# Editing a minibinder against a RelE/StbE family toxin

The target is a bacterial addiction module toxin of the RelE/StbE family. Its binding site combines an exposed strand with neighbouring helices, where hydrophobic side chains lie among charged ones.

Target sequence: MIWAVEFLPEAEDDFSRLDGSRQRLIAKAIEKARKNPLPSTEGGYGKPLGNHSVSALAELLKIKLKQQGLRIVYRLQRTDTRMLIIVIGVRTDGEVYKETQRRIDRHK

Starting binder sequence: EIEEILRELRSLEPTEENKTVAGVLAMRAFHLSSRRGYRALVRRLAKAMRRLGISVSSSDPNTLELTYRNADGEEASMRARRRPQ

In silico complex, binder last:
């Protein structure tokens, strides 16, 4: 089963700021991940973002494109079988975590 | 700005990766539009994205739904939502 994908408006902006080659790499990574976006501990492609107790409770996960230094952060919405894309970009894990929290707080 | 997005959608090559790129462009156009003009925009998006193999619909003025088949023949979807204000 393939999961639906939704973007926060800020994540749409993140994507749009990337050059075309990076956009296509991100698109490819999303299409691969949406086939099984569960945490890696459950057999999926997603890695918990930041502190296990906070990120796991919020269902925040990441996909790293190590060669390009790109990260995709998403929230897993199990009841709707949906990935909510929150942040895309070239950031450290700490910076990505802080921006993810900021965007989630803005949309609550 | 919406006209530029529509122009870009018309020029994209119909590749697998460009389906996701087109989806994000459509969501951006939707977020730039008003709730009052959404049906006209949805029709324009649907027309522009048909050659890419992407179906576009909207069940209400706050939701844009995109569906397509991926390289494996599986049905995939993307969604955009507006804030209800």
């Amino acid at each position: 089963m393939i999961w639906a994908v939704e973007f926060l408006p800020e994540a749409e902006d993140d994507f749009s700021r990337l050059d075309g080659s990076r956009q296509r790499l991100i698109a490819k990574a999303i299409e691969k991940a949406r086939k099984n976006p569960l945490p890696s501990t459950e057999g999926g492609y997603g890695k918990p973002l930041g502190n296990h107790s906070v990120s796991a409770l919020a269902e925040l996960l990441k996909i790293k494109l190590k060669q390009q230094g790109l990260r995709i952060v998403y929230r897993l919405q199990r009841t709707d079988t949906r990935m909510l894309i929150i942040v895309i970009g070239v950031r450290t894990d700490g910076e990505v975590y802080k921006e993810t929290q900021r965007r989630i707080d803005r949309h609550k | 700005e919406i006209e530029e997005i529509l122009r870009e959608l018309r020029s994209l090559e119909p590749t697998e990766e460009n389906k996701t790129v087109a989806g994000v462009l459509a969501m951006r156009a939707f977020h730039l539009s008003s709730r009052r003009g959404y049906r006209a925009l949805v029709r324009r998006l649907a027309k522009a994205m048909r050659r890419l193999g992407i179906s576009v619909s909207s069940s209400d003025p706050n939701t844009l739904e995109l569906t397509y088949r991926n390289a494996d023949g599986e049905e995939a979807s993307m969604r955009a939502r507006r804030r209800p204000q």

The 85-residue binder lays its second helix across target Phe7, Phe15 and Ala27, and pairs its third strand with the target's backbone at Val5. All structures and binding changes here are computational predictions, not measurements. Each step edits the incumbent, the best design so far, and is compared with it.

## Step 1: Y68H

Binder Tyr68, on strand 2, hydrogen-bonds to target Glu31 and Arg34. What happens with histidine there?

Result: The design ranks about the same, and the incumbent stays. The shorter His68 makes no lasting contact with the target, which suggests that the tyrosine's hydrogen bonds contribute little.

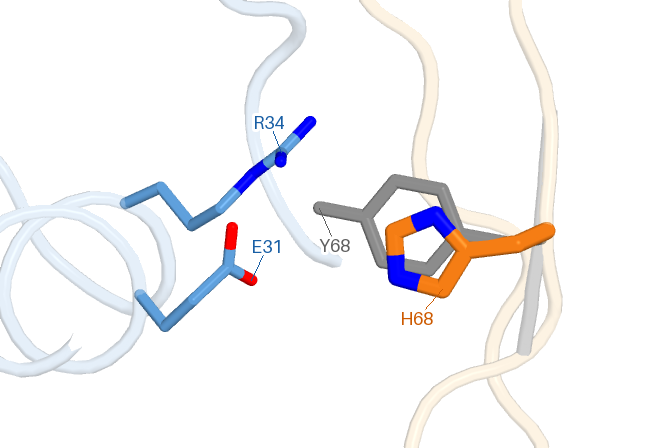
Y68H, with the old side chain in gray, the new one in orange, and target Glu31 and Arg34 in blue. Dashes in these pictures mark polar contacts in a single prediction; a bond that most other predictions lack is treated as absent in the text.

## Step 2: V21F

Binder Val21, on helix 2, rests against target Phe15. How does an aromatic ring fare in its place?

Result: It underperforms in silico and is dropped. Phe21 touches target Phe15 and Gln23, while binder Arg83 gains target Pro9. Despite the added contacts, the rigid ring may fit this spot poorly.

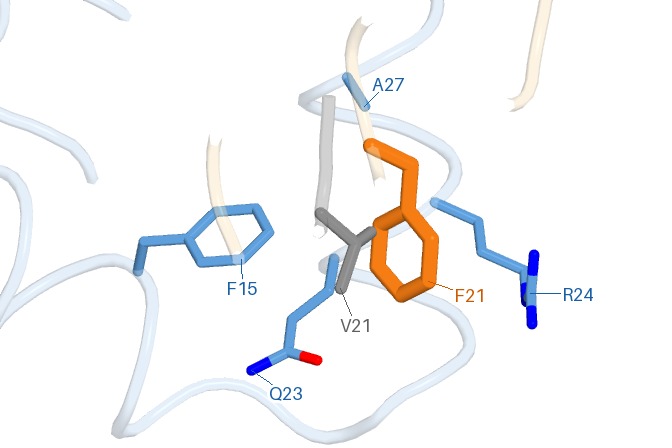
V21F beside target Phe15, Gln23, Arg24 and Ala27.

## Step 3: V21I/S77T

Binder Val21 touches target Phe15, while binder Ser77, on strand 3, hydrogen-bonds through its backbone to target Val5 and Arg34. What does an extra methyl group on each do?

Result: The pair is predicted to improve binding, and this design becomes the incumbent. Ile21 reaches target Gln23 and Arg24 as well as Phe15. Thr77 keeps the backbone bonds and adds packing against target Ala4. Both may fill small gaps, and threonine generally suits strands, but neither edit can be credited alone.

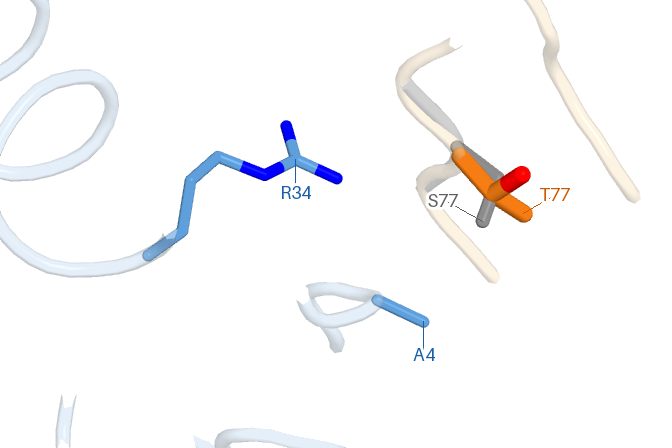
S77T with target Ala4 and Arg34.

## Step 4: I21M/Y68R

Binder Ile21 contacts target Phe15, Gln23 and Arg24, and binder Tyr68 bonds to target Glu31 and Arg34. How do long, flexible replacements compare?

Result: They rank far lower and are discarded. Met21 loses target Gln23, Arg68 trades the tyrosine's contacts for a salt bridge to target Glu31, and binder Val24 loses target Glu12. Looser packing and the cost of ordering flexible chains may outweigh the bridge, though each edit's share is unknown.

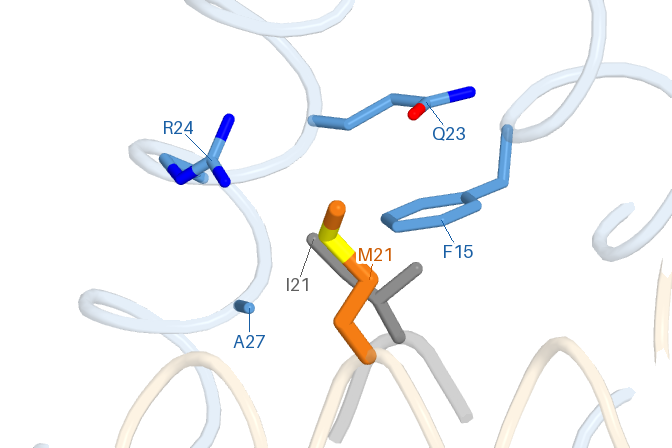
I21M among target Phe15, Gln23, Arg24 and Ala27.

## Step 5: A76S/R83K

Binder Ala76, on strand 3, grazes target Ile2 and Arg34, and binder Arg83, in the terminal loop, leans on target His107. What follows from these conservative swaps?

Result: The variant ranks lower, so neither edit is kept. Ser76 only brushes target Ile2, Glu31 and Arg34, and Lys83 leaves target His107 for faint contact with Arg106 and Lys108. Elsewhere, binder Glu17 gains a salt bridge to target Lys28, and binder Arg79 escapes the like charge of target Arg82. These mixed changes do not clearly explain the decline.

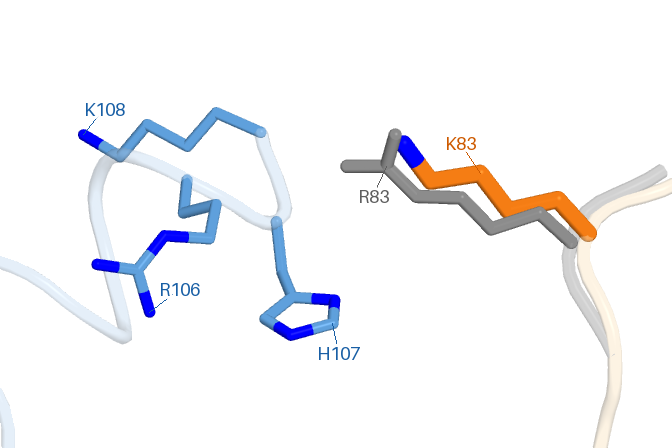
R83K near target Arg106, His107 and Lys108.

## Step 6: M78I/R79K

On strand 3, binder Met78 lies against target Val5 and Phe7. Binder Arg79 pairs with the backbone of target Val5, near the positive charge of target Arg82. How does the strand take isoleucine and lysine?

Result: The edits are predicted to impair binding severely and are dropped. Lys79 adds a backbone bond to target Phe7 and contact with Glu6, but Ile78 loses target Val5. Binder Thr77 and Arg81 lose packing on target Ala4 and Glu6, respectively, and binder Arg28 loses its salt bridge to target Asp13. Together the edits may shift how the binder sits.

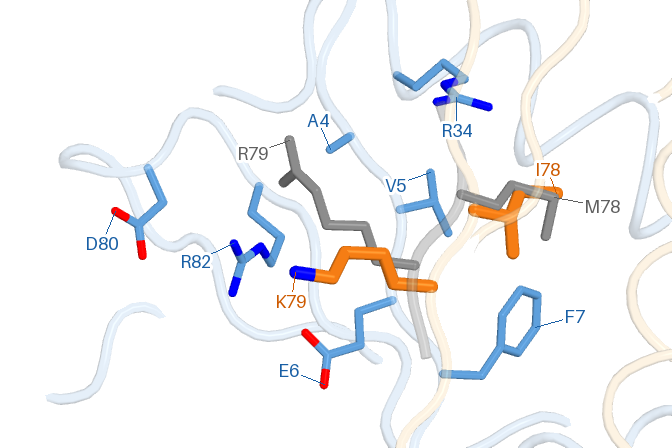
M78I/R79K with target Ala4, Val5, Glu6, Phe7 and Arg82.

## Step 7: R81P/R83K

Binder Arg81, on strand 3, forms a salt bridge with target Glu6 but lies near target Arg82. Binder Arg83 touches target His107. What if both binder arginines are replaced?

Result: The ranking is essentially unchanged, and the incumbent remains. Pro81 still touches target Glu6, Lys83 has no stable partner, and binder Pro84 meets target Pro9. Relief from charge repulsion may offset the lost bridge.

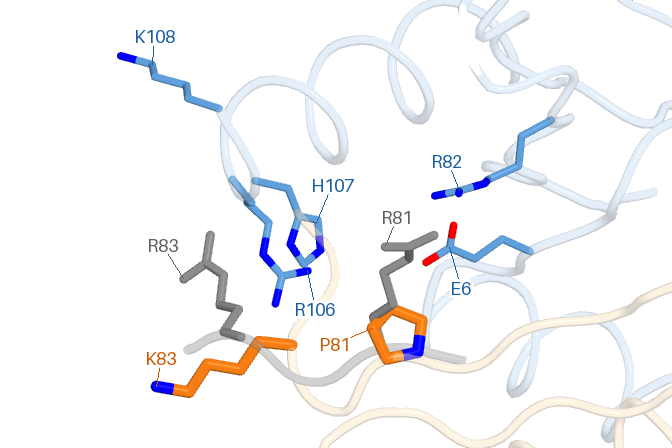
R81P/R83K with target Glu6, Arg82 and His107.

## Step 8: Y68T/R83Y

Binder Tyr68 bonds to target Glu31 and Arg34, and binder Arg83 rests on target His107. What comes of removing one tyrosine and introducing another?

Result: The combination underperforms in silico and is set aside. Tyr83 hydrogen-bonds to target Glu6 and lies against Leu8, Pro9 and His107. However, Thr68 holds no target residue, and binder Thr77 loses target Ala4. Since His68 shed its contacts harmlessly, the missing bonds at position 68 are unlikely to be the whole explanation.

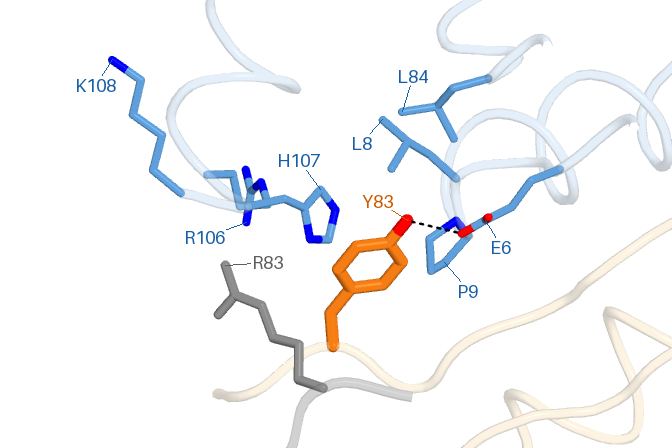
R83Y beside target Glu6, Leu8, Pro9 and His107.

## Step 9: N70Y

Binder Asn70, on strand 2, only skims target Ile2 and Lys35. What does a larger, aromatic side chain do here?

Result: It ranks much lower, and asparagine stays. Tyr70 meets target Ile2 and hydrogen-bonds to Glu31 and Arg34. Contacts along helix 2 also rearrange: binder Glu17 loses target Arg24, and binder Ile21 exchanges target Gln23 for Ala27. The ring may win its contacts by nudging the binder into a less favorable position.

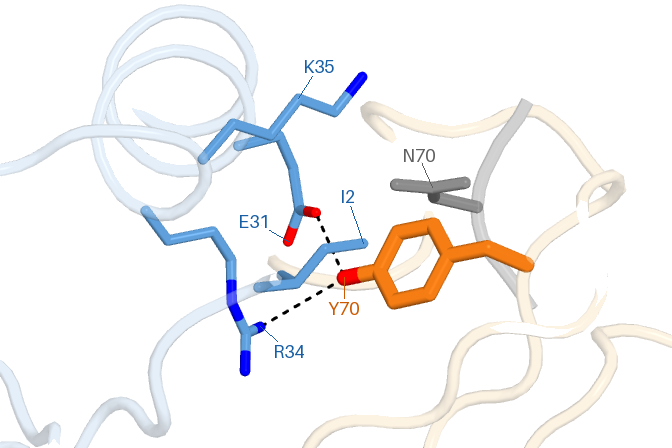
N70Y with target Ile2, Glu31, Arg34 and Lys35.

## Step 10: V24I

Binder Val24, on helix 2, sits against target Phe7, Glu12 and Phe15. How does isoleucine compare?

Result: It outperforms valine in silico and is carried forward in the new incumbent. Ile24 contacts target Phe7 and Phe15, while binder Arg28 picks up target Glu12. Binder Glu17 and Met78 lose target Arg24 and Phe7, respectively. The extra methyl group probably fills the space by the aromatic rings more snugly.

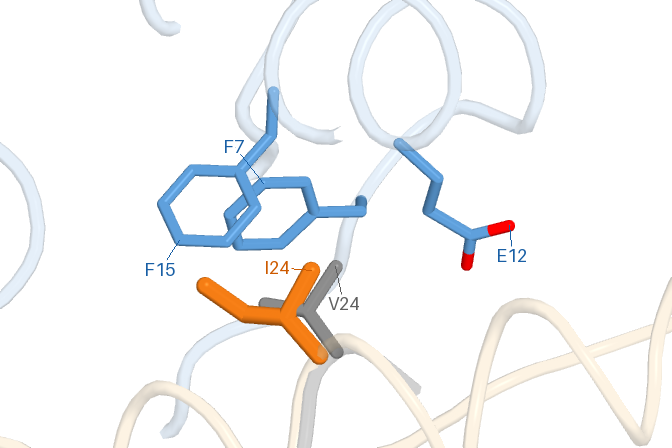
V24I against target Phe7, Glu12 and Phe15.

## Step 11: T63E/E75P

Binder Thr63, on strand 2, has no regular target partner, and binder Glu75, on strand 3, just reaches target Ile2. What is the effect of glutamate and proline?

Result: Predicted binding holds level, and neither edit is adopted. Glu63 remains unengaged and Pro75 marginal, although binder Glu74 now touches target Ile2. Both edited positions seem peripheral.

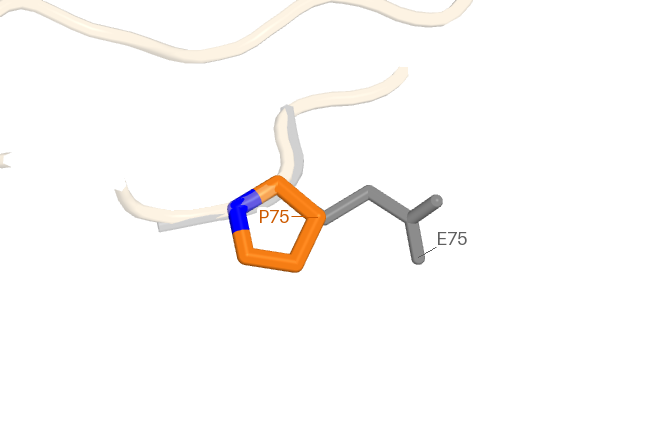
E75P, with no target residue near enough to be drawn.

## Step 12: E8R/M27A

Binder Glu8, on helix 1, makes no persistent target contact, while binder Met27, on helix 2, touches target Phe7. What happens when one charge is reversed and the methionine trimmed?

Result: The design ties with the incumbent, which stays. Arg8 hydrogen-bonds to target Gln23, Ala27 merely grazes target Glu12, and binder Met78 regains target Phe7. From this step alone, the edits could be cancelling out or individually neutral.

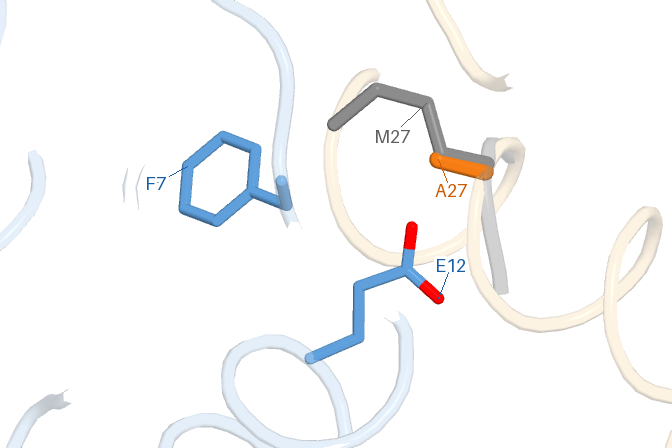
The M27A edit of the pair, with target Phe7 and Glu12.

## Step 13: I24F

Binder Ile24 nestles against target Phe7 and Phe15. How does a phenylalanine fare beside those rings?

Result: The edit is predicted to impair binding and is not kept. Phe24 retains both partners and extends to target Glu12, Ile30 and Ile88, but binder Ile21 loses target Phe15 and binder Met78 loses target Val5. The larger ring plausibly pries neighbouring contacts apart.

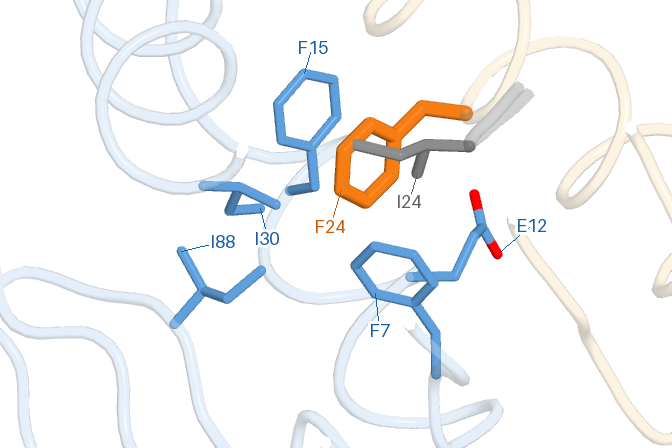
I24F among target Phe7, Glu12, Phe15, Ile30 and Ile88.

## Step 14: M27A

Binder Met27 lies on target Phe7. What does shortening it do on its own?

Result: There is no appreciable change in rank, so methionine remains. Ala27 gives up target Phe7 and scarcely reaches Glu12, implying that the methionine's contact is dispensable.

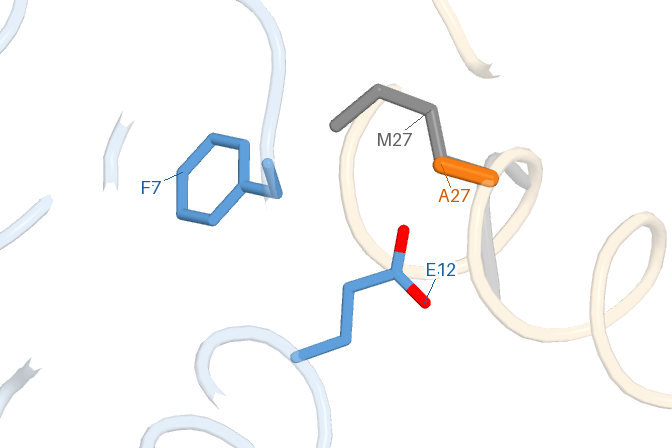
M27A alone, with target Phe7 and Glu12.

## Step 15: E8R

Binder Glu8 has no settled contact with the target. What does the charge reversal do by itself?

Result: It performs on a par with the incumbent in silico and is not retained. Arg8 again bonds to target Gln23, perhaps gaining little because water can satisfy the same groups.

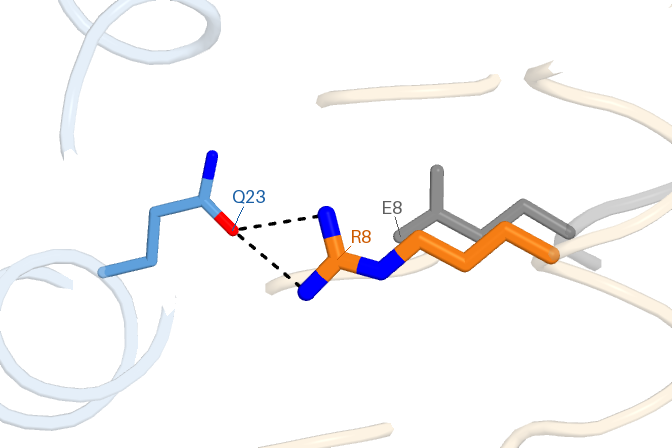
E8R with target Gln23.

## Step 16: E16P

Binder Glu16, near the start of helix 2, does not consistently touch the target in the incumbent. How does proline behave there?

Result: The ranking hardly moves, and the incumbent stands. Pro16 also stays clear of the target. Proline is often tolerated in a helix's first turn, which may apply here.

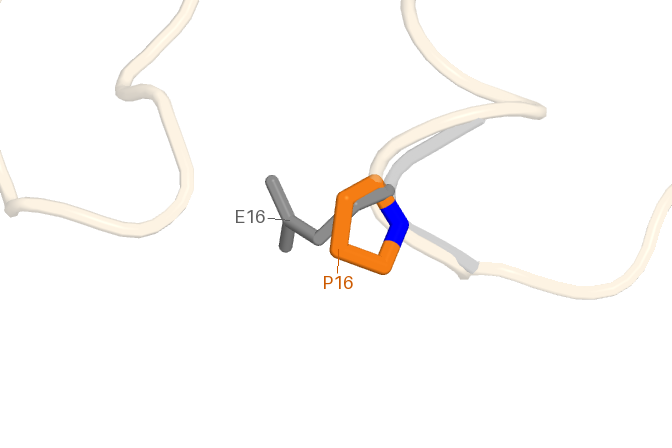
E16P, with no target residue within drawing range.

## Step 17: I21D

Binder Ile21 fits against target Phe15, Gln23 and Arg24. What happens with a negative charge in this setting?

Result: The design ranks far lower and is discarded. No reliable bound arrangement is predicted, so its contacts cannot be read. Aspartate probably sacrifices hydrophobic packing and is costly to bury beside target Phe15, even with target Arg24 nearby.

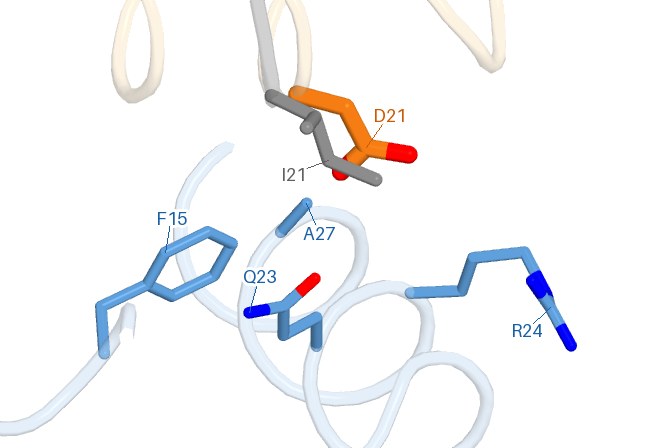
I21D with target Phe15, Gln23, Arg24 and Ala27.

## The final design

The best design is the incumbent from step 10, carrying V21I/V24I/S77T. It ranks far higher than the starting binder, and its interface is predicted with confidence.

Final binder sequence: EIEEILRELRSLEPTEENKTIAGILAMRAFHLSSRRGYRALVRRLAKAMRRLGISVSSSDPNTLELTYRNADGEEATMRARRRPQ

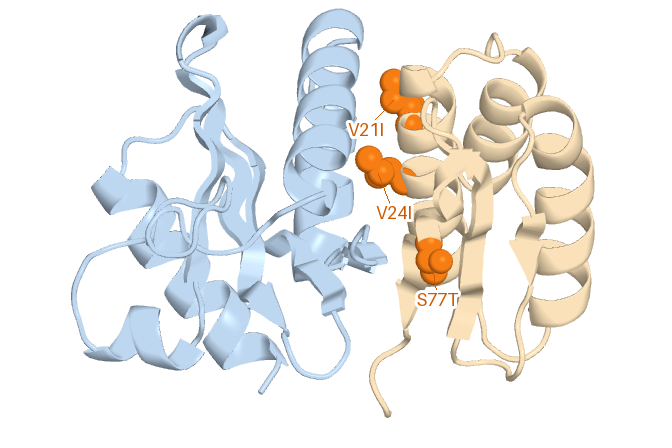
The final complex, with the target in pale blue, the binder in pale orange, and side chains that differ from the start as orange spheres.

## What this target wants from a binder

The predictions favor medium-sized, branched hydrophobic side chains at binder positions 21 and 24, covering the patch around target Phe7 and Phe15. Isoleucine is the best residue tried at both, although its benefit is isolated only at 24. Phenylalanine at either position ranks lower despite touching more of the target, and aspartate at 21 is strongly disfavored.

The other main support appears to be strand 3, where binder positions 77 and 79 pair with the backbone of target Val5. The favored design has Thr77 against target Ala4 and keeps its own Met78 and Arg79, whose joint replacement is costly.

Around this core, binder Thr20 and His31 hydrogen-bond to target Glu31 and Glu12, and binder Arg28 and Asp72 form salt bridges with target Asp13 and Lys35, though no edit tests these positions directly. Binder positions 8, 16 and 27 tolerate the replacements tried. Position 68 accepts histidine, while designs with arginine or threonine there rank lower, each alongside another edit. Tyrosine at binder position 70 is best avoided. Overall, the predictions favor small gains in hydrophobic fit over bulky additions or extra polar contacts at the rim.